Engineer: How does this nanobody sit on its target, L-dopachrome isomerase from Euechinoidea?

Target: MPTVRAFTNVSKSALPKDFMVNFIDALGKSLNRESKNVTLHFLCDQMLCRGPNDDPMCYVEIFNTCGHGESEEIRQKVIGISDFLKTALKITDGEAVRILFHVIPPHHVGIGTGKILTDFMTK

Starting design: QVQLVESGGALVQPGGSLRLSCAASGFTSRVNTRRWYRQAPGKEREWVAGIWGKRDRTSYEDSVEGRFTISRDDARNTVYLQMNSLKPEDTAVYYCTKIQYRDHPYVDWEYWGQGTQVTVSS

Backbone model:
Amino acid sequence: MPTVRAFTNVSKSALPKDFMVNFIDALGKSLNRESKNVTLHFLCDQMLCRGPNDDPMCYVEIFNTCGHGESEEIRQKVIGISDFLKTALKITDGEAVRILFHVIPPHHVGIGTGKILTDFMTK
Amino acid sequence: QVQLVESGGALVQPGGSLRLSCAASGFTSRVNTRRWYRQAPGKEREWVAGIWGKRDRTSYEDSVEGRFTISRDDARNTVYLQMNSLKPEDTAVYYCTKIQYRDHPYVDWEYWGQGTQVTVSS
């Protein structure tokens, strides 16, 4: 973690070249993590709307095992991620990008070896 | 073995200044985020200041902005909190943090120091 899920009603064919690599890089910069340590699950062509509005939009969920910071640190993360998404997905209304930050206790994260993430934390 | 050592807490009169230091050792994490928190008696722990990113972006809790300055020295693996114009409301145990992680599997967490006491009283 960080693990990121992002949903958009923009079609796959409308995505700019190298979108996934560029999005992972933007996430790394904005979340203060190396991009190799960011997992991204991106879902395009989704049925999304805001009330009756179905213009281009993007919904993002960010999960990590430690805190994301307080208001200003989170604001800077939102700015960096939304600026990338607005440009890449041609979103003109900033309210059409919504980002949720989640903290998952490490013992709630299991891996296929039968271990939980607390098994790997120092001390 | 990771270690965070806070220092600089003291008793000071209102209007005074203190500089807190927090030296980190044994960390393998390249995540450069450092934060200060404080906890006053009978209160919840609260965030005070943070510093992060390549360009040392900073932010502060509203009640300390303009009075406190967070900085860091990467060569010494140390974060600082310069506290000016201290008020009795600043009385608390101050904690520093640093992110630690392991690869394989990737997990990161915020490691906390044991704290340093700051007391502001006349």

Analyst: Every structure and binding outcome here is computed, and none is measured in an assay. Numbering runs sequentially along each chain, without an antibody scheme.

In the binder's CDR3, D108 forms a salt bridge with target R33 and hydrogen bonds with target N64 and T65. Nearby, binder P105, V107 and W109 cover a hydrophobic patch that includes target I111, L117, F120 and M121. In CDR1, R30 and R35 pair with target E34 and E73, while W52 in CDR2 rests against target E72, E73 and Q76.

Engineer: What happens with I99->L and D108->Y, both in CDR3?

Analyst: The modelled interaction gets weaker, and the mutant has no reliable pose. Binder I99 only grazes target R33 and C66, whereas D108 holds a polar network. A bulky, neutral tyrosine cannot keep its salt bridge, which is a plausible cause, though the two replacements are not separated.

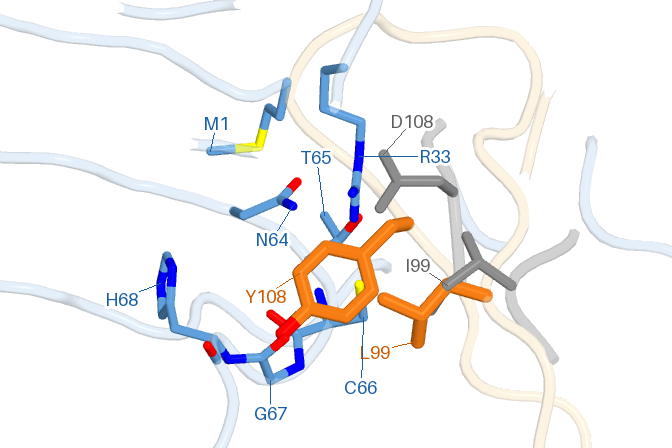
D108->Y and I99->L are laid onto the earlier pose near target R33, N64, T65 and C66, with old side chains gray, new ones orange and target residues blue. In every panel, a dashed line is a polar contact in that particular model; the text goes by what most predictions agree on, which may be fewer bonds.

Engineer: And R102->D in CDR3?

Analyst: Predicted binding is about the same, so the starting design stays. The arginine lies against target F120 and hydrogen bonds to its backbone, while aspartate hardly reaches it. New contacts elsewhere, such as binder Y101 against target R33, may compensate.

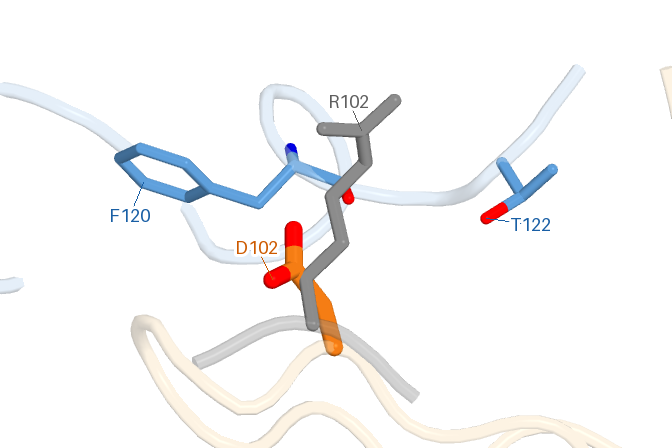
R102->D is shown beside target F120 and T122.

Engineer: What about D103->H with D108->Q in the same loop?

Analyst: The pair is predicted to impair binding. Binder D103 has only a glancing contact with target N37 to lose. Glutamine at 108 can still form hydrogen bonds but has no charge to offer target R33. That may be the cost, although the pose is too uncertain to tell.

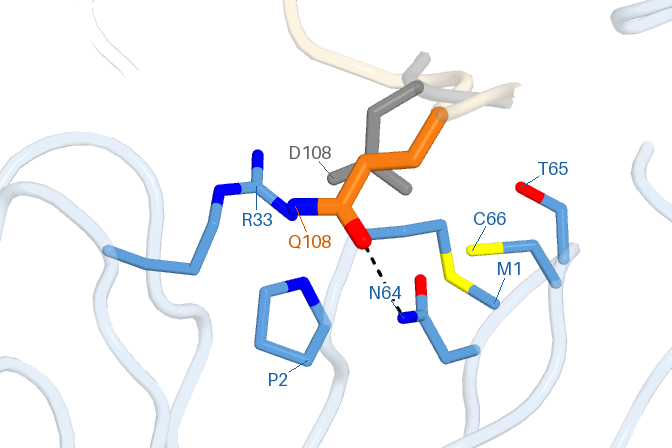
D108->Q is shown with target R33, N64 and T65.

Engineer: How does R35->N in CDR1 fare with D108->T?

Analyst: It is computed to be unfavorable, with no dependable placement on the target. Two short, neutral side chains replace the salt bridge partners of target E73 and R33, and either loss could be responsible.

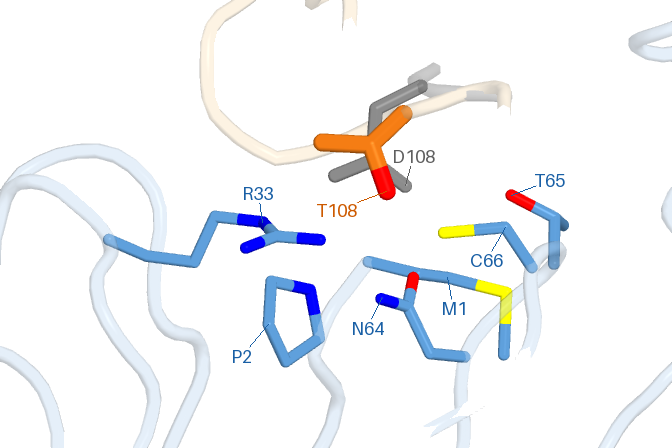
D108->T is laid onto the earlier pose near target R33, N64 and T65.

Engineer: What if R55->D in CDR2 accompanies R102->D?

Analyst: The modelled interaction gets stronger, and this becomes the working design. Binder D102 again gives up the hydrogen bond to target F120. Since that replacement makes little difference alone, the gain points to R55->D, at least in this pairing. Neither residue at 55 touches the target consistently, so direct contacts do not explain it.

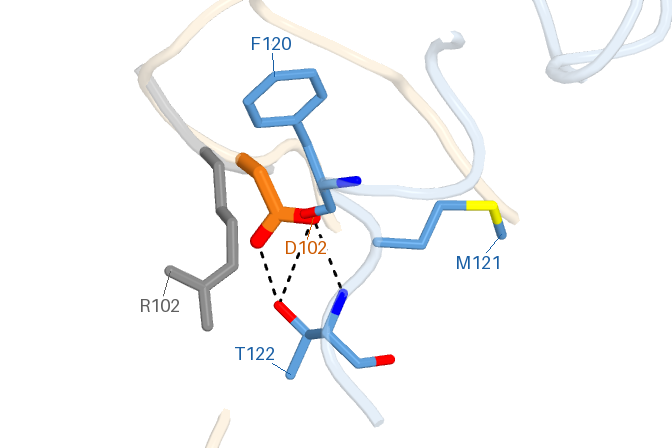
R102->D is shown near target F120, M121 and T122.

Engineer: What comes of W52->M in CDR2 with Y101->S in CDR3?

Analyst: Together they are predicted to improve binding, and both join the working design. The tryptophan lies on target E72 and E73, whereas methionine settles against target N32 and K77. Serine at 101 keeps little of the tyrosine's contact with target R33, but binder V31 now meets that residue, and binder N32 hydrogen bonds to target N32. Smaller side chains may let CDR1 fit more closely, though neither replacement can be credited alone.

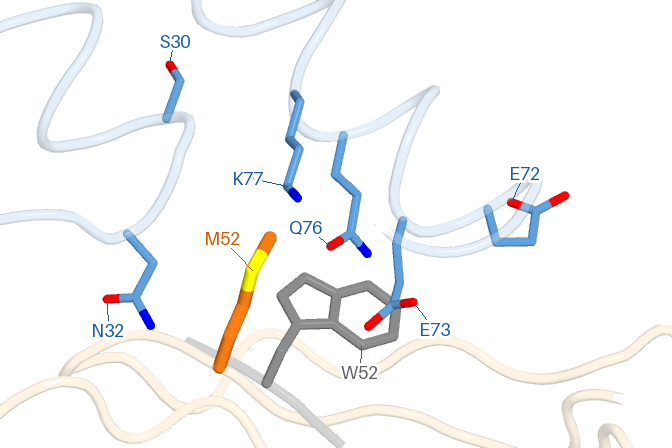
W52->M is shown among target N32, E72, E73 and K77.

Engineer: And S59->D in CDR2?

Analyst: The modelled interface deteriorates sharply. Aspartate keeps the serine's contact with target E72 and adds a hydrogen bond to its backbone, but binder M52 loses target N32 and K77, and binder R57 loses its bond to target K29. A carboxylate beside a glutamate probably causes repulsion that one hydrogen bond cannot repay.

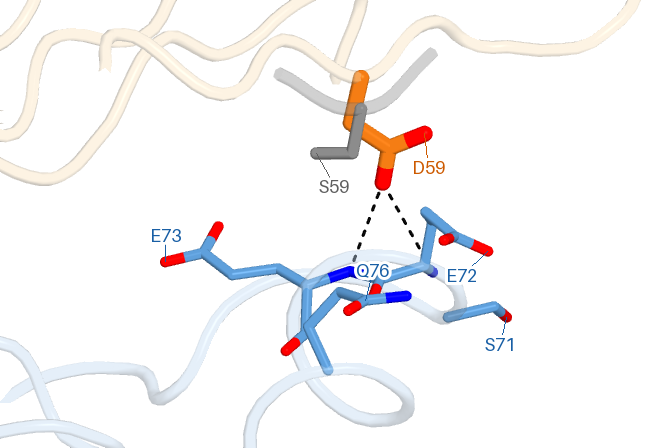
S59->D is shown near target E72, E73 and Q76.

Engineer: What do R30->Y and N32->V do in CDR1?

Analyst: They make the modelled interaction much weaker. Tyrosine still touches target E34 but cannot form the arginine's salt bridge. Valine has no polar side chain and bonds to target N32 only through its backbone. This suggests that the target loop prefers polar partners, without showing which loss matters more.

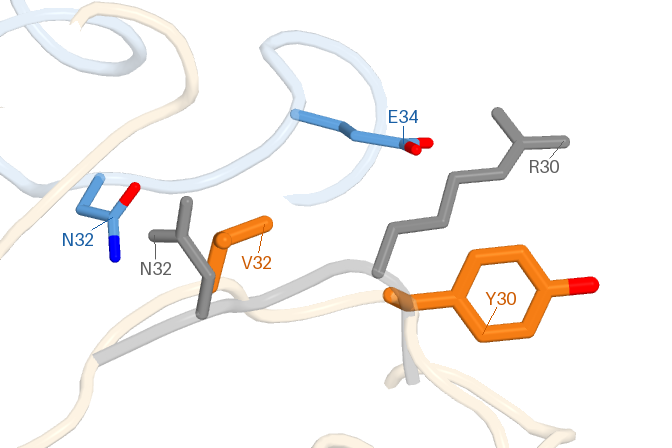
R30->Y and N32->V are shown with target N32 and E34.

Engineer: How about I99->K with P105->G in CDR3?

Analyst: The combination is computed to be unfavorable. Glycine gains backbone hydrogen bonds to target M1 and R33, where proline has no lasting contact. Position 99, however, trades contact with target R33 for C66 and brings a positive charge close to target K77. That repulsion may outweigh the new bonds.

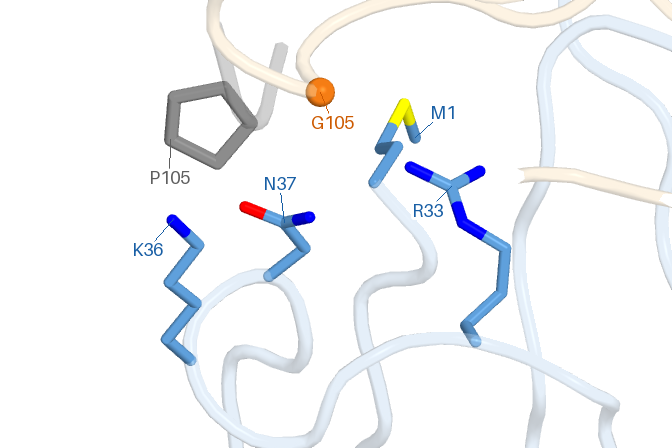
P105->G is shown near target M1, R33, K36 and N37.

Engineer: What does T58->L do in CDR2?

Analyst: It leaves predicted binding essentially unchanged, and the working design keeps threonine. Both residues hydrogen bond to target Q76 through their backbone, which is presumably why this side chain swap matters little.

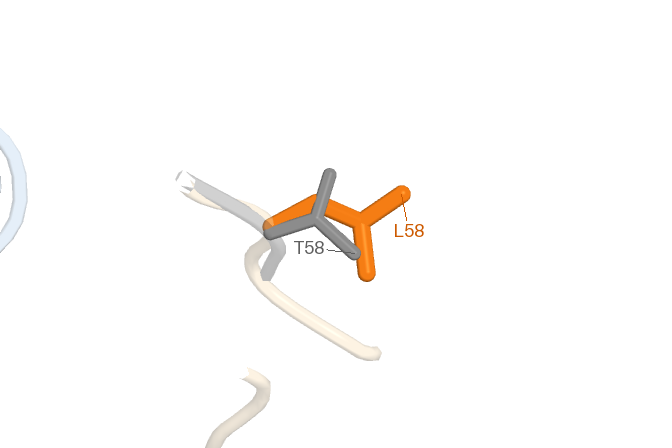
T58->L is shown with no target residue close enough to draw.

Engineer: And R35->H in CDR1?

Analyst: It is predicted to impair binding severely. Histidine, shorter and mostly neutral, loses the salt bridge with target E73 and lies against target N32. The pose shifts, and binder N32 and T33 lose their hydrogen bonds to that same asparagine. The arginine's reach and charge seem to hold CDR1 in place, despite the nearby positive charge of target K77.

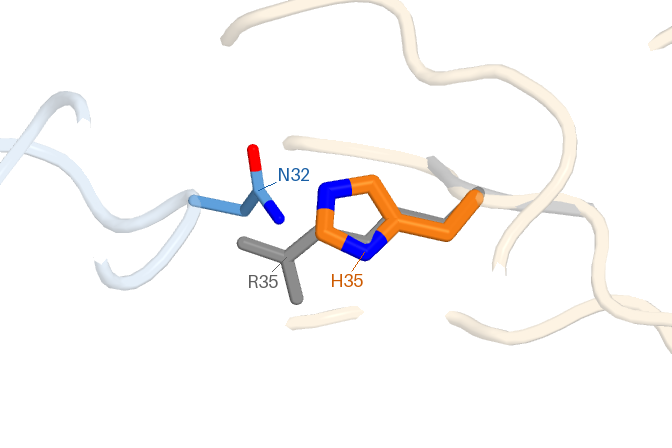
R35->H is shown beside target N32, with the old binder laid onto the new pose.

Engineer: What about P105->G by itself?

Analyst: The modelled interface improves, and the working design takes the glycine. Its backbone hydrogen bonds to the backbone of target M1. Glycine offers flexibility and an amide hydrogen that proline lacks, and either could permit that bond. Elsewhere, binder G53 and R57 gain bonds to target N32 and S30. The comparison also points to I99->K as the liability in the earlier pair.

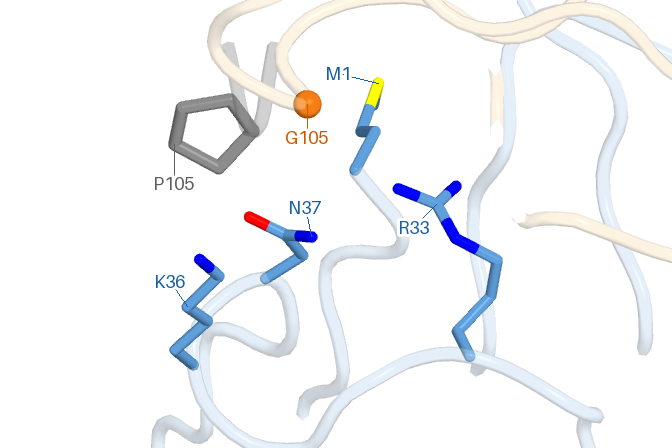
P105->G is shown with target M1, R33, K36 and N37.

Engineer: What follows from T58->N with G105->T?

Analyst: The modelled interaction gets far weaker. Position 58 keeps its backbone bond to target Q76, while threonine at 105 loses the bond to target M1 and lies against target L117 and F120. Binder D102 and Y106 both lose contact with F120. A rearranged CDR3 is a likely explanation, although the asparagine may contribute.

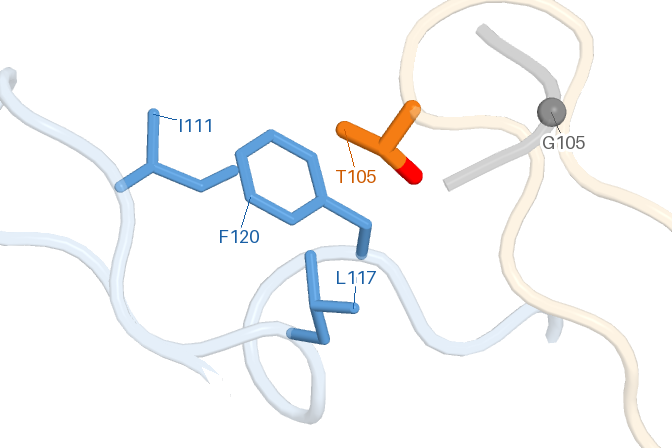
G105->T is shown near target I111, L117 and F120, with the old binder laid onto the new pose.

Engineer: How does the mutant with V31->W in CDR1 and M52->H fare?

Analyst: It is computed to be strongly unfavorable. Valine fits against target R33, and methionine against target N32 and K77. Rigid rings may not suit those spaces, but without a trustworthy pose that remains a guess.

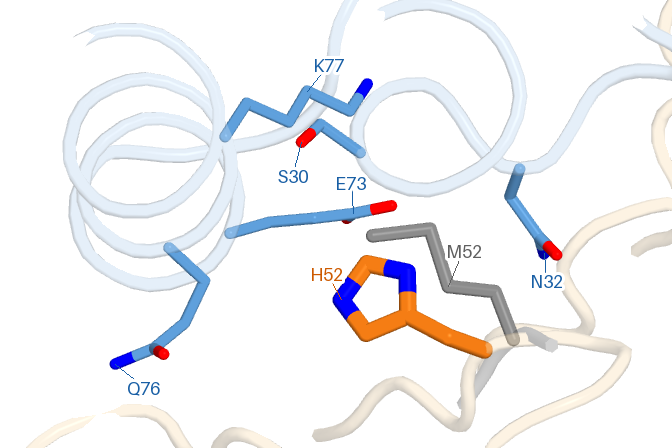
M52->H is shown near target N32, E73, Q76 and K77.

Engineer: And M52->S with D108->E?

Analyst: The modelled interface deteriorates. Glutamate keeps the salt bridge with target R33 and the bonds to target N64 and T65, though binder Y106 loses its backbone bond to target M1. Serine only brushes target N32 and no longer reaches K77. Lost packing at 52 or the extra length at 108 could account for it.

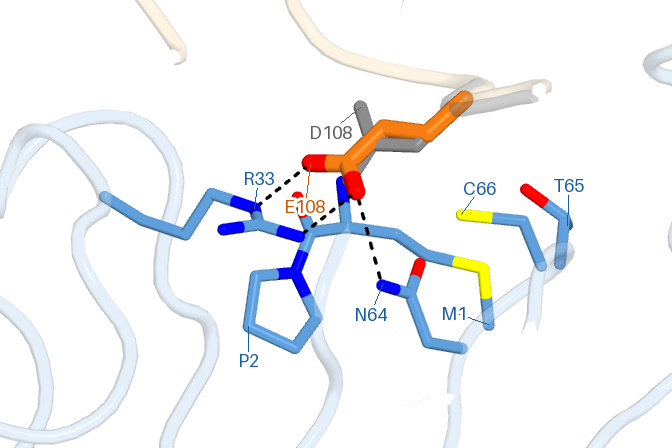
D108->E is shown with target M1, R33, N64 and T65.

Engineer: What about M52->F with W109->Y in CDR3?

Analyst: These are predicted to impair binding. Tyrosine keeps the tryptophan's contact with target M121. Phenylalanine leaves target N32 and K77 for E73 and Q76, much like the original tryptophan at 52, and binder R35 loses its packing against E73. An aromatic ring may be drawn to a less useful spot, but its effect is not isolated.

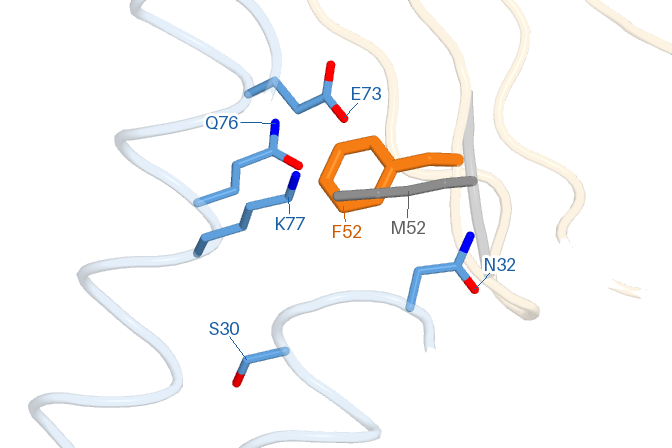
M52->F is shown among target N32, E73, Q76 and K77.

Engineer: Which design ranks highest overall?

Analyst: The one carrying W52->M, R55->D, Y101->S, R102->D and P105->G. Its predicted binding is far stronger than that of the starting design, and its interface is modelled with confidence.

Final design: QVQLVESGGALVQPGGSLRLSCAASGFTSRVNTRRWYRQAPGKEREWVAGIMGKDDRTSYEDSVEGRFTISRDDARNTVYLQMNSLKPEDTAVYYCTKIQSDDHGYVDWEYWGQGTQVTVSS

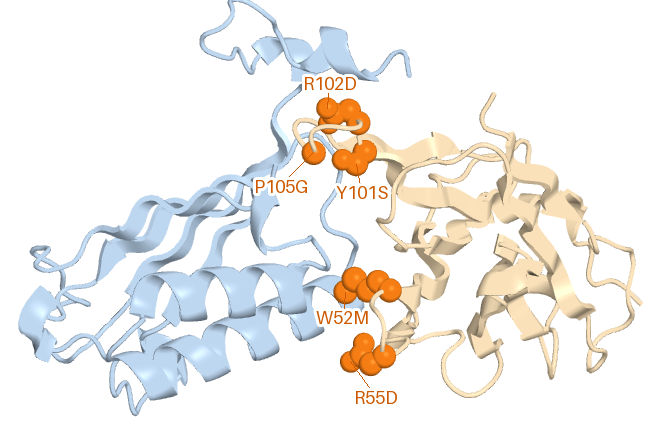
The whole final complex is shown with the target pale blue, the binder pale orange and the side chains that differ from the start as orange spheres.

Engineer: What does this target want from a binder?

Analyst: The predictions favor two charged anchors, binder R35 facing target E73 and binder D108 facing target R33. The evidence for R35 is direct, while D108 changes only alongside other residues. They also favor glycine at binder 105, bonding to the backbone of target M1, with hydrophobic Y106, V107 and W109 covering the target patch around L117, F120 and M121.

Around target N32 and R33, the preferred binder has a compact V31, polar N32 and T33, and a flexible M52, though the support comes from contacts and paired replacements. Aspartate is preferred to arginine at binder 55 despite making no steady contact, and position 58 tolerates leucine.

On the binder, the predictions argue against aspartate at 59 beside target E72, lysine at 99 near target K77, and replacements that take the charge from either anchor.